A binder at this site on an alphaproteobacterial flavin-binding protein has to cover aromatic and aliphatic side chains spread across several strands while accommodating charged residues beside them. The starting design, a helical minibinder of 83 residues, meets this surface mainly with helices 2 and 4. All structures and binding effects here are computed, and none has been tested by experiment.

Target sequence: MHTPVVATADADARVMVLREFNPENWTLRFHTDARSPKVAVIGNGAPVAVLFYDQTEKVQLRCRGLARIVCDAAIADKAWQESDTFARRCYLGAPPGEERDEPSSGLPKDVEGRRPSEEQLAPARENFAVMLVTIETMDWYRLSSDGHKRAIFTRGKGQWVTP

Starting binder: GELASYFSPANPVQEVADVQVESPEEGDSDEVKALKKELRKLLAKRQYLKENGDDSKDDVQLANELHNQIAPVILMIIIAYGQ

Folding the sequences together gives this model.
């Protein structure tokens, strides 16, 4: 499981679970609740940063790119169907960040601690969204006793354009 | 021109050559070992180009193609370690 930090244009940041990386087009896929405040910030296009830290290699990889939210499209339907039914429960719950008087899962009682049926999950689909990040740059930084090293990669470099 | 500014000394060819890859370690998964082997192969090609190439349009394009292959492999190694 891969849990980079995702920073959004409103200067907010959070850990998100990376679901897929496509190396051919440098695209990261995350899942998010459509009701989350970050969805409004991102919409159909906004800059984000995605920070990976690799403790094994002592490497920070700072990715910058364009994020977009996808709710009602085949990619989101496919991601929903491929998700485990137990994991889909979180989209039945109350909106992220909703205030409560007491500690609560936010889940309906009939699915709390239980594996829901497809019928129980159907209302949750509208709360499920895919976040796609198309990376434009990767900034590789390694801490070393001999000094720090850094490299910057740009996607799509070498595309010639006429004036 | 404009593309030449993207290859200034502050940007890419020499800095990419500074990327270091540790040898496969006993604790590495088979996936990580394969990715590190691929990365070392790509970096060797890049080093060969640095030593034997020039600023011609063809060599700039080859360097860009190598960088486009190198960067995703770096990220895949990080992902495979499961930070």
């Amino acid at each position: 499981m891969h849990t980079p930090v995702v920073a959004t244009a409103d200067a907010d940041a959070r850990v998100m679970v990376l679901r897929e990386f496509n190396p051919e087009n440098w695209t990261l896929r995350f899942h998010t609740d459509a009701r989350s405040p970050k969805v409004a910030v991102i919409g159909n296009g906004a800059p984000v940063a995605v920070l990976f830290y690799d403790q094994t290699e002592k490497v920070q990889l700072r990715c910058r790119g364009l994020a977009r939210i996808v709710c009602d499209a085949a990619i989101a339907d496919k991601a929903w169907q491929e998700s485990d039914t137990f994991a889909r429960r979180c989209y039945l719950g109350a909106p992220p960040g909703e205030e409560r008087d007491e500690p609560s899962s936010g889940l309906p009682k009939d699915v709390e601690g239980r594996r829901p049926s497809e019928e129980q999950l159907a209302p949750a689909r509208e709360n499920f969204a895919v976040m796609l990040v198309t990376i434009e740059t990767m900034d590789w930084y390694r801490l070393s006793s001999d000094g720090h090293k850094r490299a910057i990669f740009t996607r799509g470099k070498g595309q010639w354009v006429t004036p | 021109g404009e593309l030449a500014s993207y290859f200034s000394p502050a940007n890419p060819v020499q800095e990419v050559a500074d990327v270091q890859v540790e040898s496969p370690e006993e604790g590495d998964s088979d996936e990580v070992k394969a990715l590190k082997k691929e990365l070392r192969k790509l970096l060797a090609k890049r080093q060969y180009l640095k030593e034997n190439g020039d600023d011609s349009k063809d060599d700039v394009q080859l360097a860009n193609e190598l960088h486009n292959q190198i960067a995703p492999v770096i990220l895949m190694i990080i992902i495979a370690y499961g930070q």

Each variant is made from the reference, the best design so far, and compared with it.

K36Y/N68W replaces binder Lys36, which forms a salt bridge with target Glu57, and binder Asn68, which rests on target Trp26. With both changes in place, the binder is predicted to underperform the reference by a wide margin. No reliable pose emerges, so the new contacts are unknown. Either the missing charge pair or the bulk of tryptophan could be responsible.

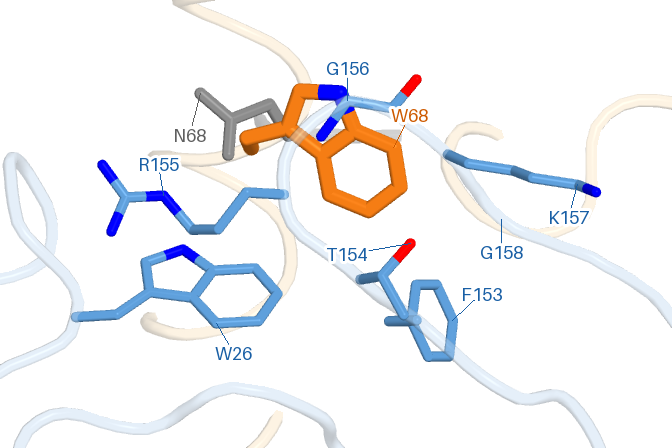
N68W near target Trp26 and Phe153 to Gly158, with the old side chain gray, the new one orange and target residues blue. Only one of the repeated predictions is pictured each time, with dashes for its possible hydrogen bonds; some don't hold up in repeat predictions, and the text doesn't count them.

L75R/Q83H changes binder Leu75, seated among target Phe21, Phe52, Leu61 and Met138, and the binder's terminal Gln83, which grazes target Met1. The modelled interaction suffers severely, and the binder cannot be placed with confidence. Burying a charge in a hydrophobic cluster is the likelier cause, though neither change is tested alone.

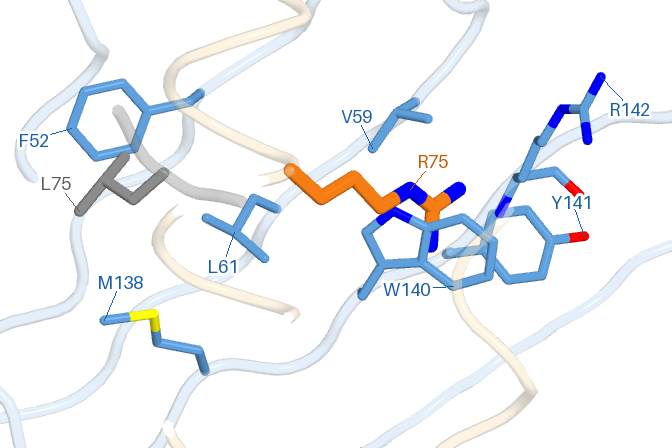
L75R laid onto the reference pose, near target Phe52, Leu61, Met138 and Trp140.

H67M/A71L alters two residues of binder helix 4: His67, which brushes target Phe153, and Ala71, which lies against target Trp26, Met138 and Phe153. Relative to the reference, predicted binding deteriorates sharply. There is no trustworthy pose to inspect. Leucine may overfill a space suited to alanine, but losing the histidine could also matter.

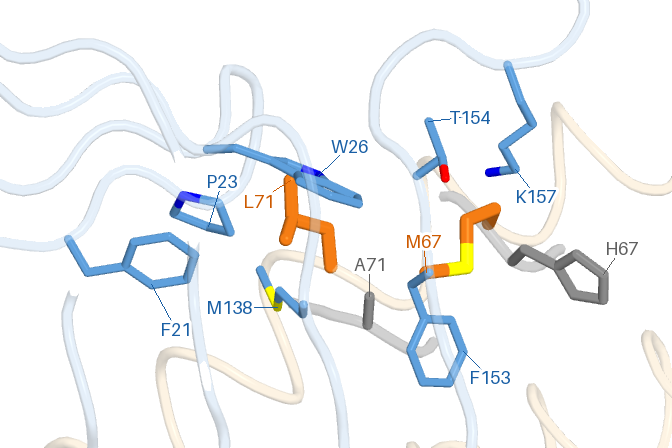
H67M/A71L laid onto the reference pose, near target Trp26, Met138 and Phe153.

E22F puts an aromatic ring on binder helix 2, where Glu22 makes only marginal contact with target Glu57 and Arg142. The change is predicted to reduce affinity. The new ring reaches target Trp140, and other contacts form, but binder Ala71, Ile78 and Tyr81 each give up a partner. Accommodating the ring may disturb the seating of helix 4.

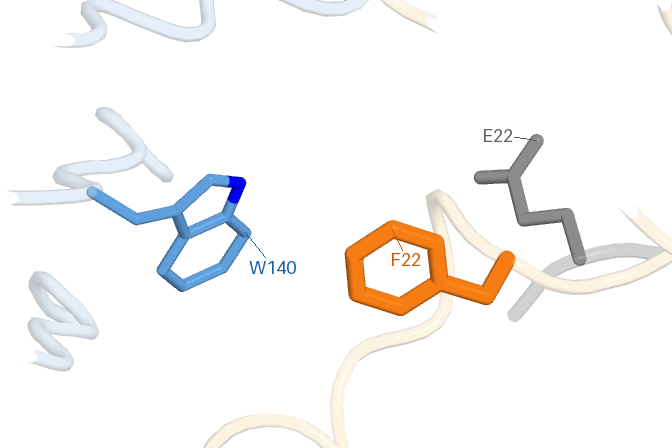
E22F beside target Trp140, with the old binder laid onto the new pose.

I79A trims binder Ile79, which leans on target Leu18 and Phe21. In the model, this binder falls short of the reference. Alanine hardly reaches those residues, the pose shifts, and binder Leu75 and Ile78 both leave target Leu61. A larger side chain probably helps anchor this end of the helix.

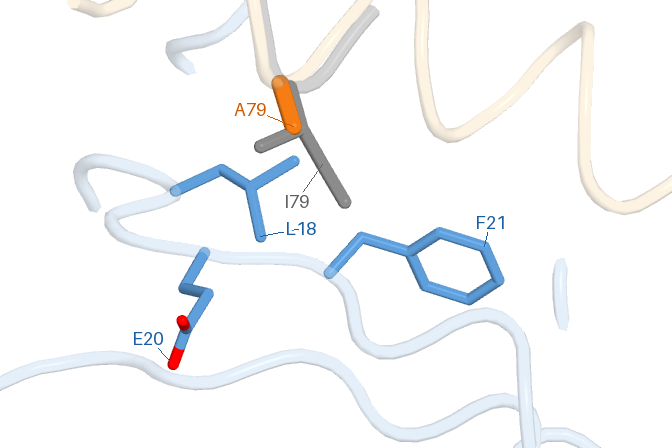
I79A near target Leu18, Glu20 and Phe21, with the old binder laid onto the new pose.

P72A replaces Pro72, which sits within binder helix 4 and touches target Phe21, Pro23 and Trp26. The predicted interaction benefits greatly, and this variant becomes the reference. Alanine stays against target Phe21 and Pro23 while the pose shifts. Some helix 4 contacts lapse, but binder Tyr6 and Asn11 reach target Gly156 and Gly158, and binder Ala10 forms a backbone-to-backbone hydrogen bond with target Trp160. Proline lacks the amide hydrogen that a helix uses for bonding, so alanine plausibly allows a more regular helix and a better overall fit.

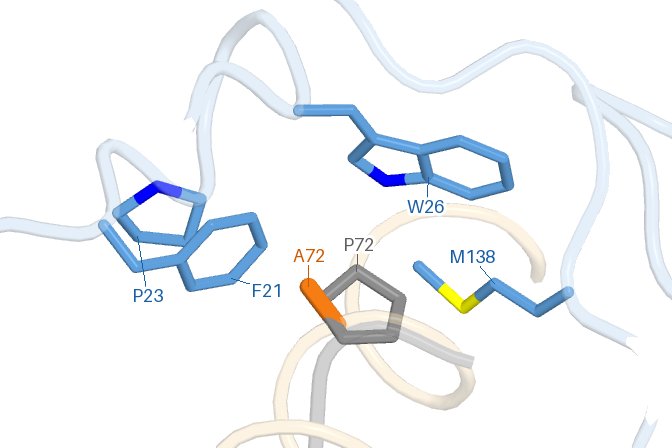
P72A with target Phe21, Pro23, Trp26 and Met138.

E15L/I78T changes binder Glu15, now against target Trp160, and binder Ile78, against target Val59 and Leu61. Computed binding remains essentially unchanged, and the reference stands. The leucine still meets target Trp160, while the threonine retains only target Leu61. Both positions seem tolerant, unless opposing effects cancel.

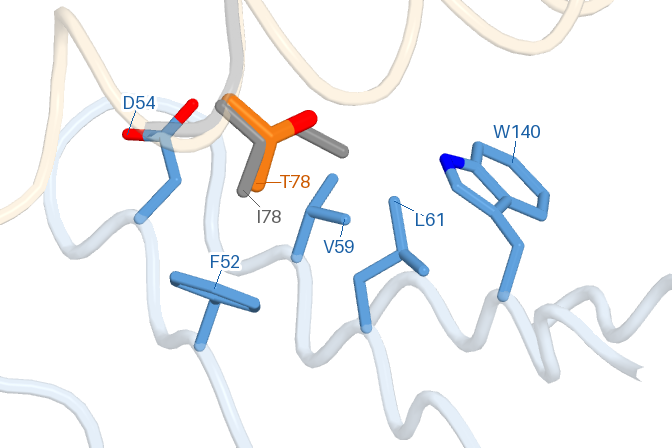
I78T among target Phe52, Asp54, Val59, Leu61 and Trp140.

N11S/S23R alters two binder loop residues, Asn11 on target Gly158 and Ser23 on target Glu57. The pair is predicted to be affinity-reducing. Arginine forms salt bridges with target Asp54 and Glu57, but the new serine only skims the target, and neighbouring binder Ala10 loses its backbone bond to target Trp160. That loss may outweigh the charge pairs, which often contribute little when exposed to water.

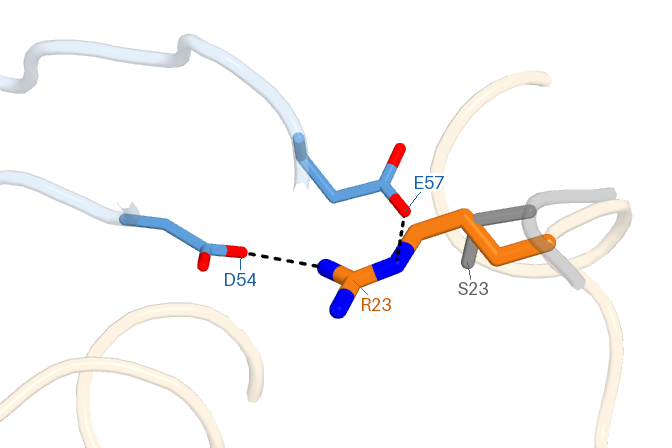
S23R with target Asp54 and Glu57.

H67Y replaces binder His67, which in the current pose hydrogen-bonds to the backbone of target Thr154 and Lys157 and lies against target Gly156 and Lys157. With tyrosine in place, the binder is expected to bind far more weakly than the reference. Local contacts do not explain this, since tyrosine keeps those partners and adds others. Elsewhere, binder Asn11 leaves target Gly158 and binder Leu75 leaves target Cys63, hinting that the larger ring strains the wider fit.

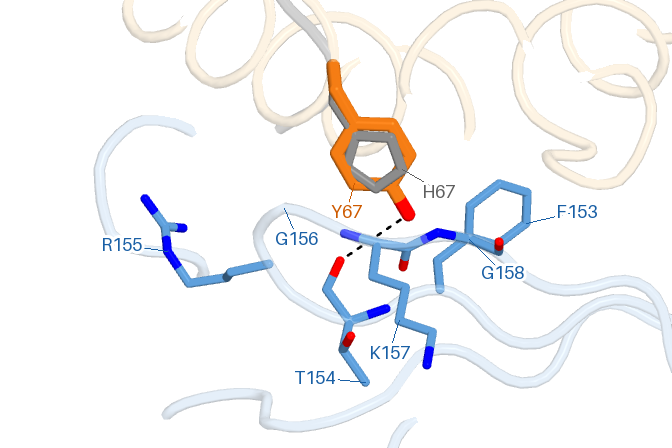
H67Y beside the target stretch from Phe153 to Gly158.

V13L lengthens binder Val13, a helix 2 residue touching target Phe153. The modelled interaction benefits, and the change is carried forward. Leucine meets the same ring, perhaps more snugly. Farther away, binder Asn68 gains contact with target Trp26, and binder Gln83 makes a backbone hydrogen bond with target Thr3.

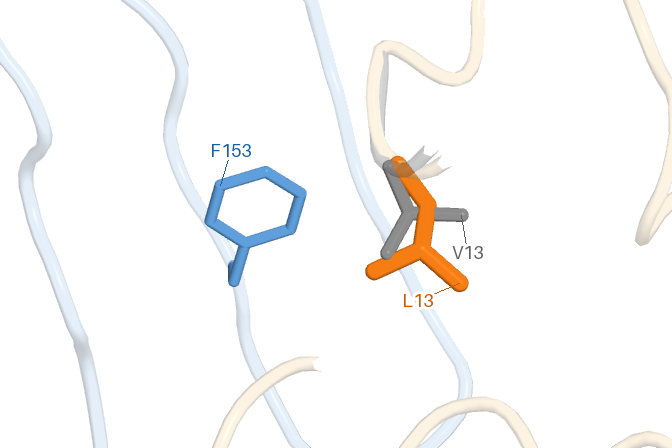
V13L beside target Phe153.

N64Y replaces binder Asn64, on helix 4 and just within reach of target Arg155 and Gly156. Predicted binding holds about level, so the change is not kept. Tyrosine does settle against both residues, but covering this loop apparently adds little by itself.

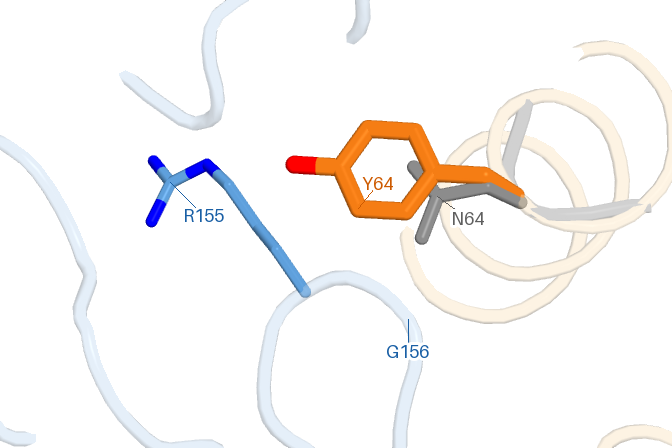
N64Y with target Arg155 and Gly156.

Q20Y/N64Y combines that same change with one at binder Gln20, which lightly touches target Val59 and Trp140. The pair is computed to enhance affinity, and both changes enter the reference. Binder Tyr20 lies against target Glu57 and hydrogen-bonds to target Trp140, while binder Tyr64 covers the loop as before. Since N64Y alone is neutral, the gain probably comes from Tyr20, alone or in concert with it. A ring tipped with a hydroxyl seems well suited to this boundary between aromatic and acidic residues.

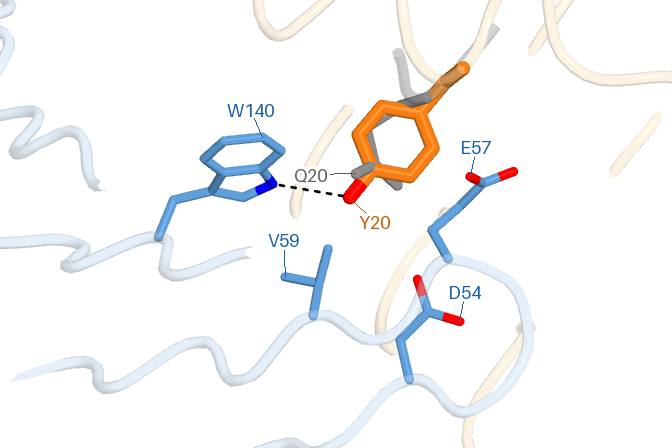
Q20Y with target Asp54, Glu57, Val59 and Trp140.

P12Y/Y64N replaces binder Pro12, nestled among target Ala151, Phe153, Gly158, Gln159 and Trp160, and reverts binder Tyr64, which covers target Arg155 and Gly156. The predicted interaction suffers heavily. Binder Tyr12 keeps the proline's partners, but its neighbours Ala10, Asn11 and Leu13 lose target contacts, including the backbone bond, and binder Asn64 scarcely reaches the loop. Position 64 makes little difference in the earlier background, so the likelier explanation is that Tyr12 wedges the surfaces apart.

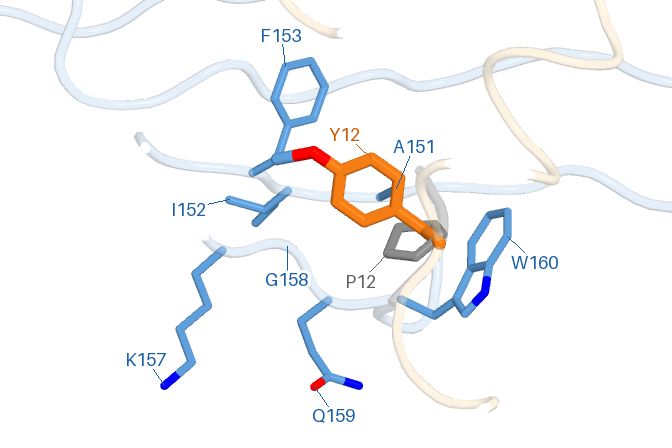
P12Y among target Ala151, Phe153, Gly158, Gln159 and Trp160.

E51D shortens Glu51 on binder helix 3, a residue with no persistent target contact. The binder appears to match the reference in the model, and the change is not retained. Aspartate also stays clear of the target, so keeping the same charge here presumably disturbs little.

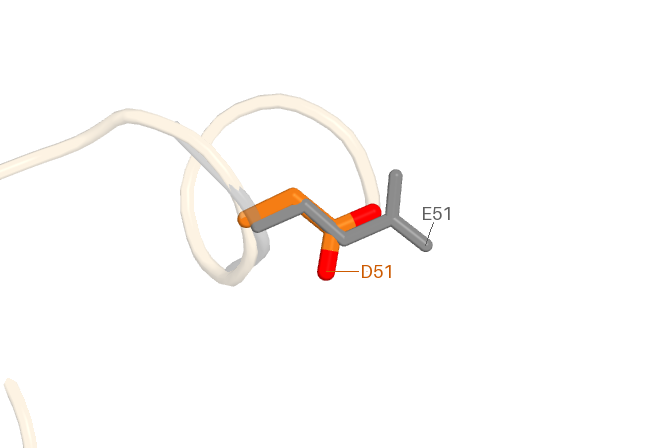
E51D, with no target residue near enough to draw.

Y81R replaces binder Tyr81, which rests on target Asp54 and Thr56. The computed interaction is largely unaffected, and tyrosine stays in the reference. Arginine forms salt bridges with target Asp54 and Glu57, while binder Ser23 loses its hydrogen bond to the latter. This exchange, along with the cost of stripping water from the charges, may leave no net gain.

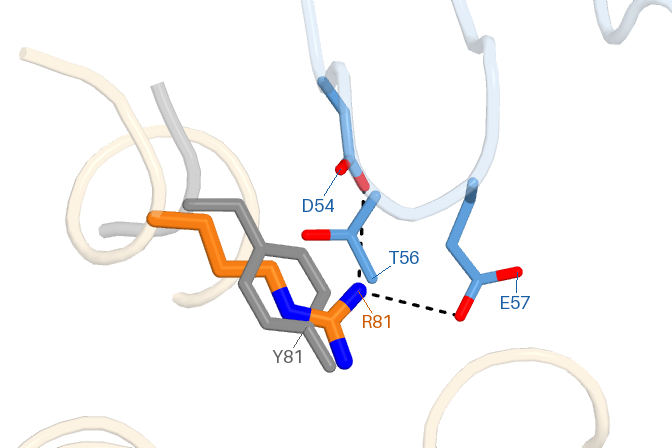
Y81R with target Asp54, Thr56 and Glu57.

E15M/I79Y changes binder Glu15, which pairs with target Lys149 and touches target Trp160, and binder Ile79, now against target His2, Leu18 and Phe52. Predicted binding is about the same, so neither change is adopted. Methionine keeps the tryptophan contact without the salt bridge, and tyrosine meets target Pro4, Leu18 and Phe52. Both probably preserve enough nonpolar contact to stand in for the old residues.

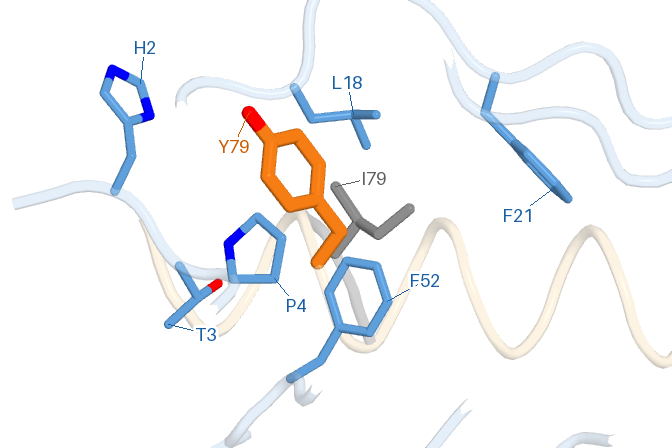
I79Y near target His2, Pro4, Leu18, Phe21 and Phe52.

The best design of the series carries V13L/Q20Y/N64Y/P72A. It is predicted to bind far better than the start, and its interface is modelled with confidence.

Final binder: GELASYFSPANPLQEVADVYVESPEEGDSDEVKALKKELRKLLAKRQYLKENGDDSKDDVQLAYELHNQIAAVILMIIIAYGQ

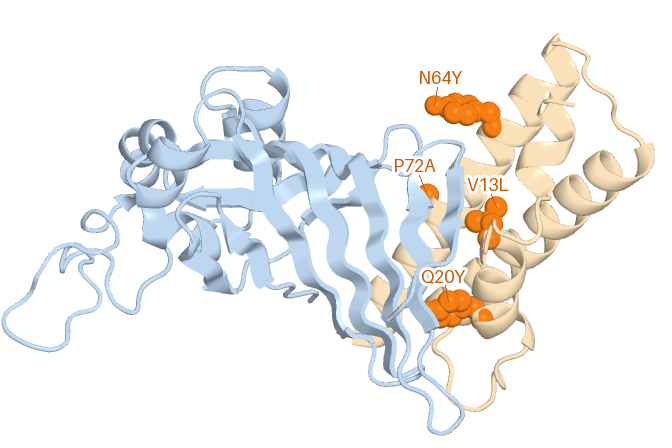
The final complex, with the target pale blue, the binder pale orange and side chains that differ from the start as orange spheres.

The predictions favor a binder whose helix 4 lays hydrophobic side chains on the target, with Leu75 among target Phe21, Phe52, Leu61 and Met138. The largest gain comes from alanine in place of proline at binder position 72. Binder position 79 prefers a substantial side chain, isoleucine or apparently tyrosine, and position 67 prefers histidine to tyrosine against the target backbone. On binder helix 2, the models favor Leu13 on target Phe153 and Tyr20, tested only alongside Tyr64, between target Glu57 and Trp140. A compact binder Pro12 and the backbone bond from binder Ala10 to target Trp160 also look worth preserving.

Paired changes suggest, without isolating the cause, avoiding charge at binder position 75 and extra bulk at 12, 68 and 71. Phenylalanine at 22 is also disfavored. Binder positions 15, 51, 78 and 81 appear to tolerate the changes tried, and variants that add salt bridges to target Asp54 and Glu57 show no predicted gain.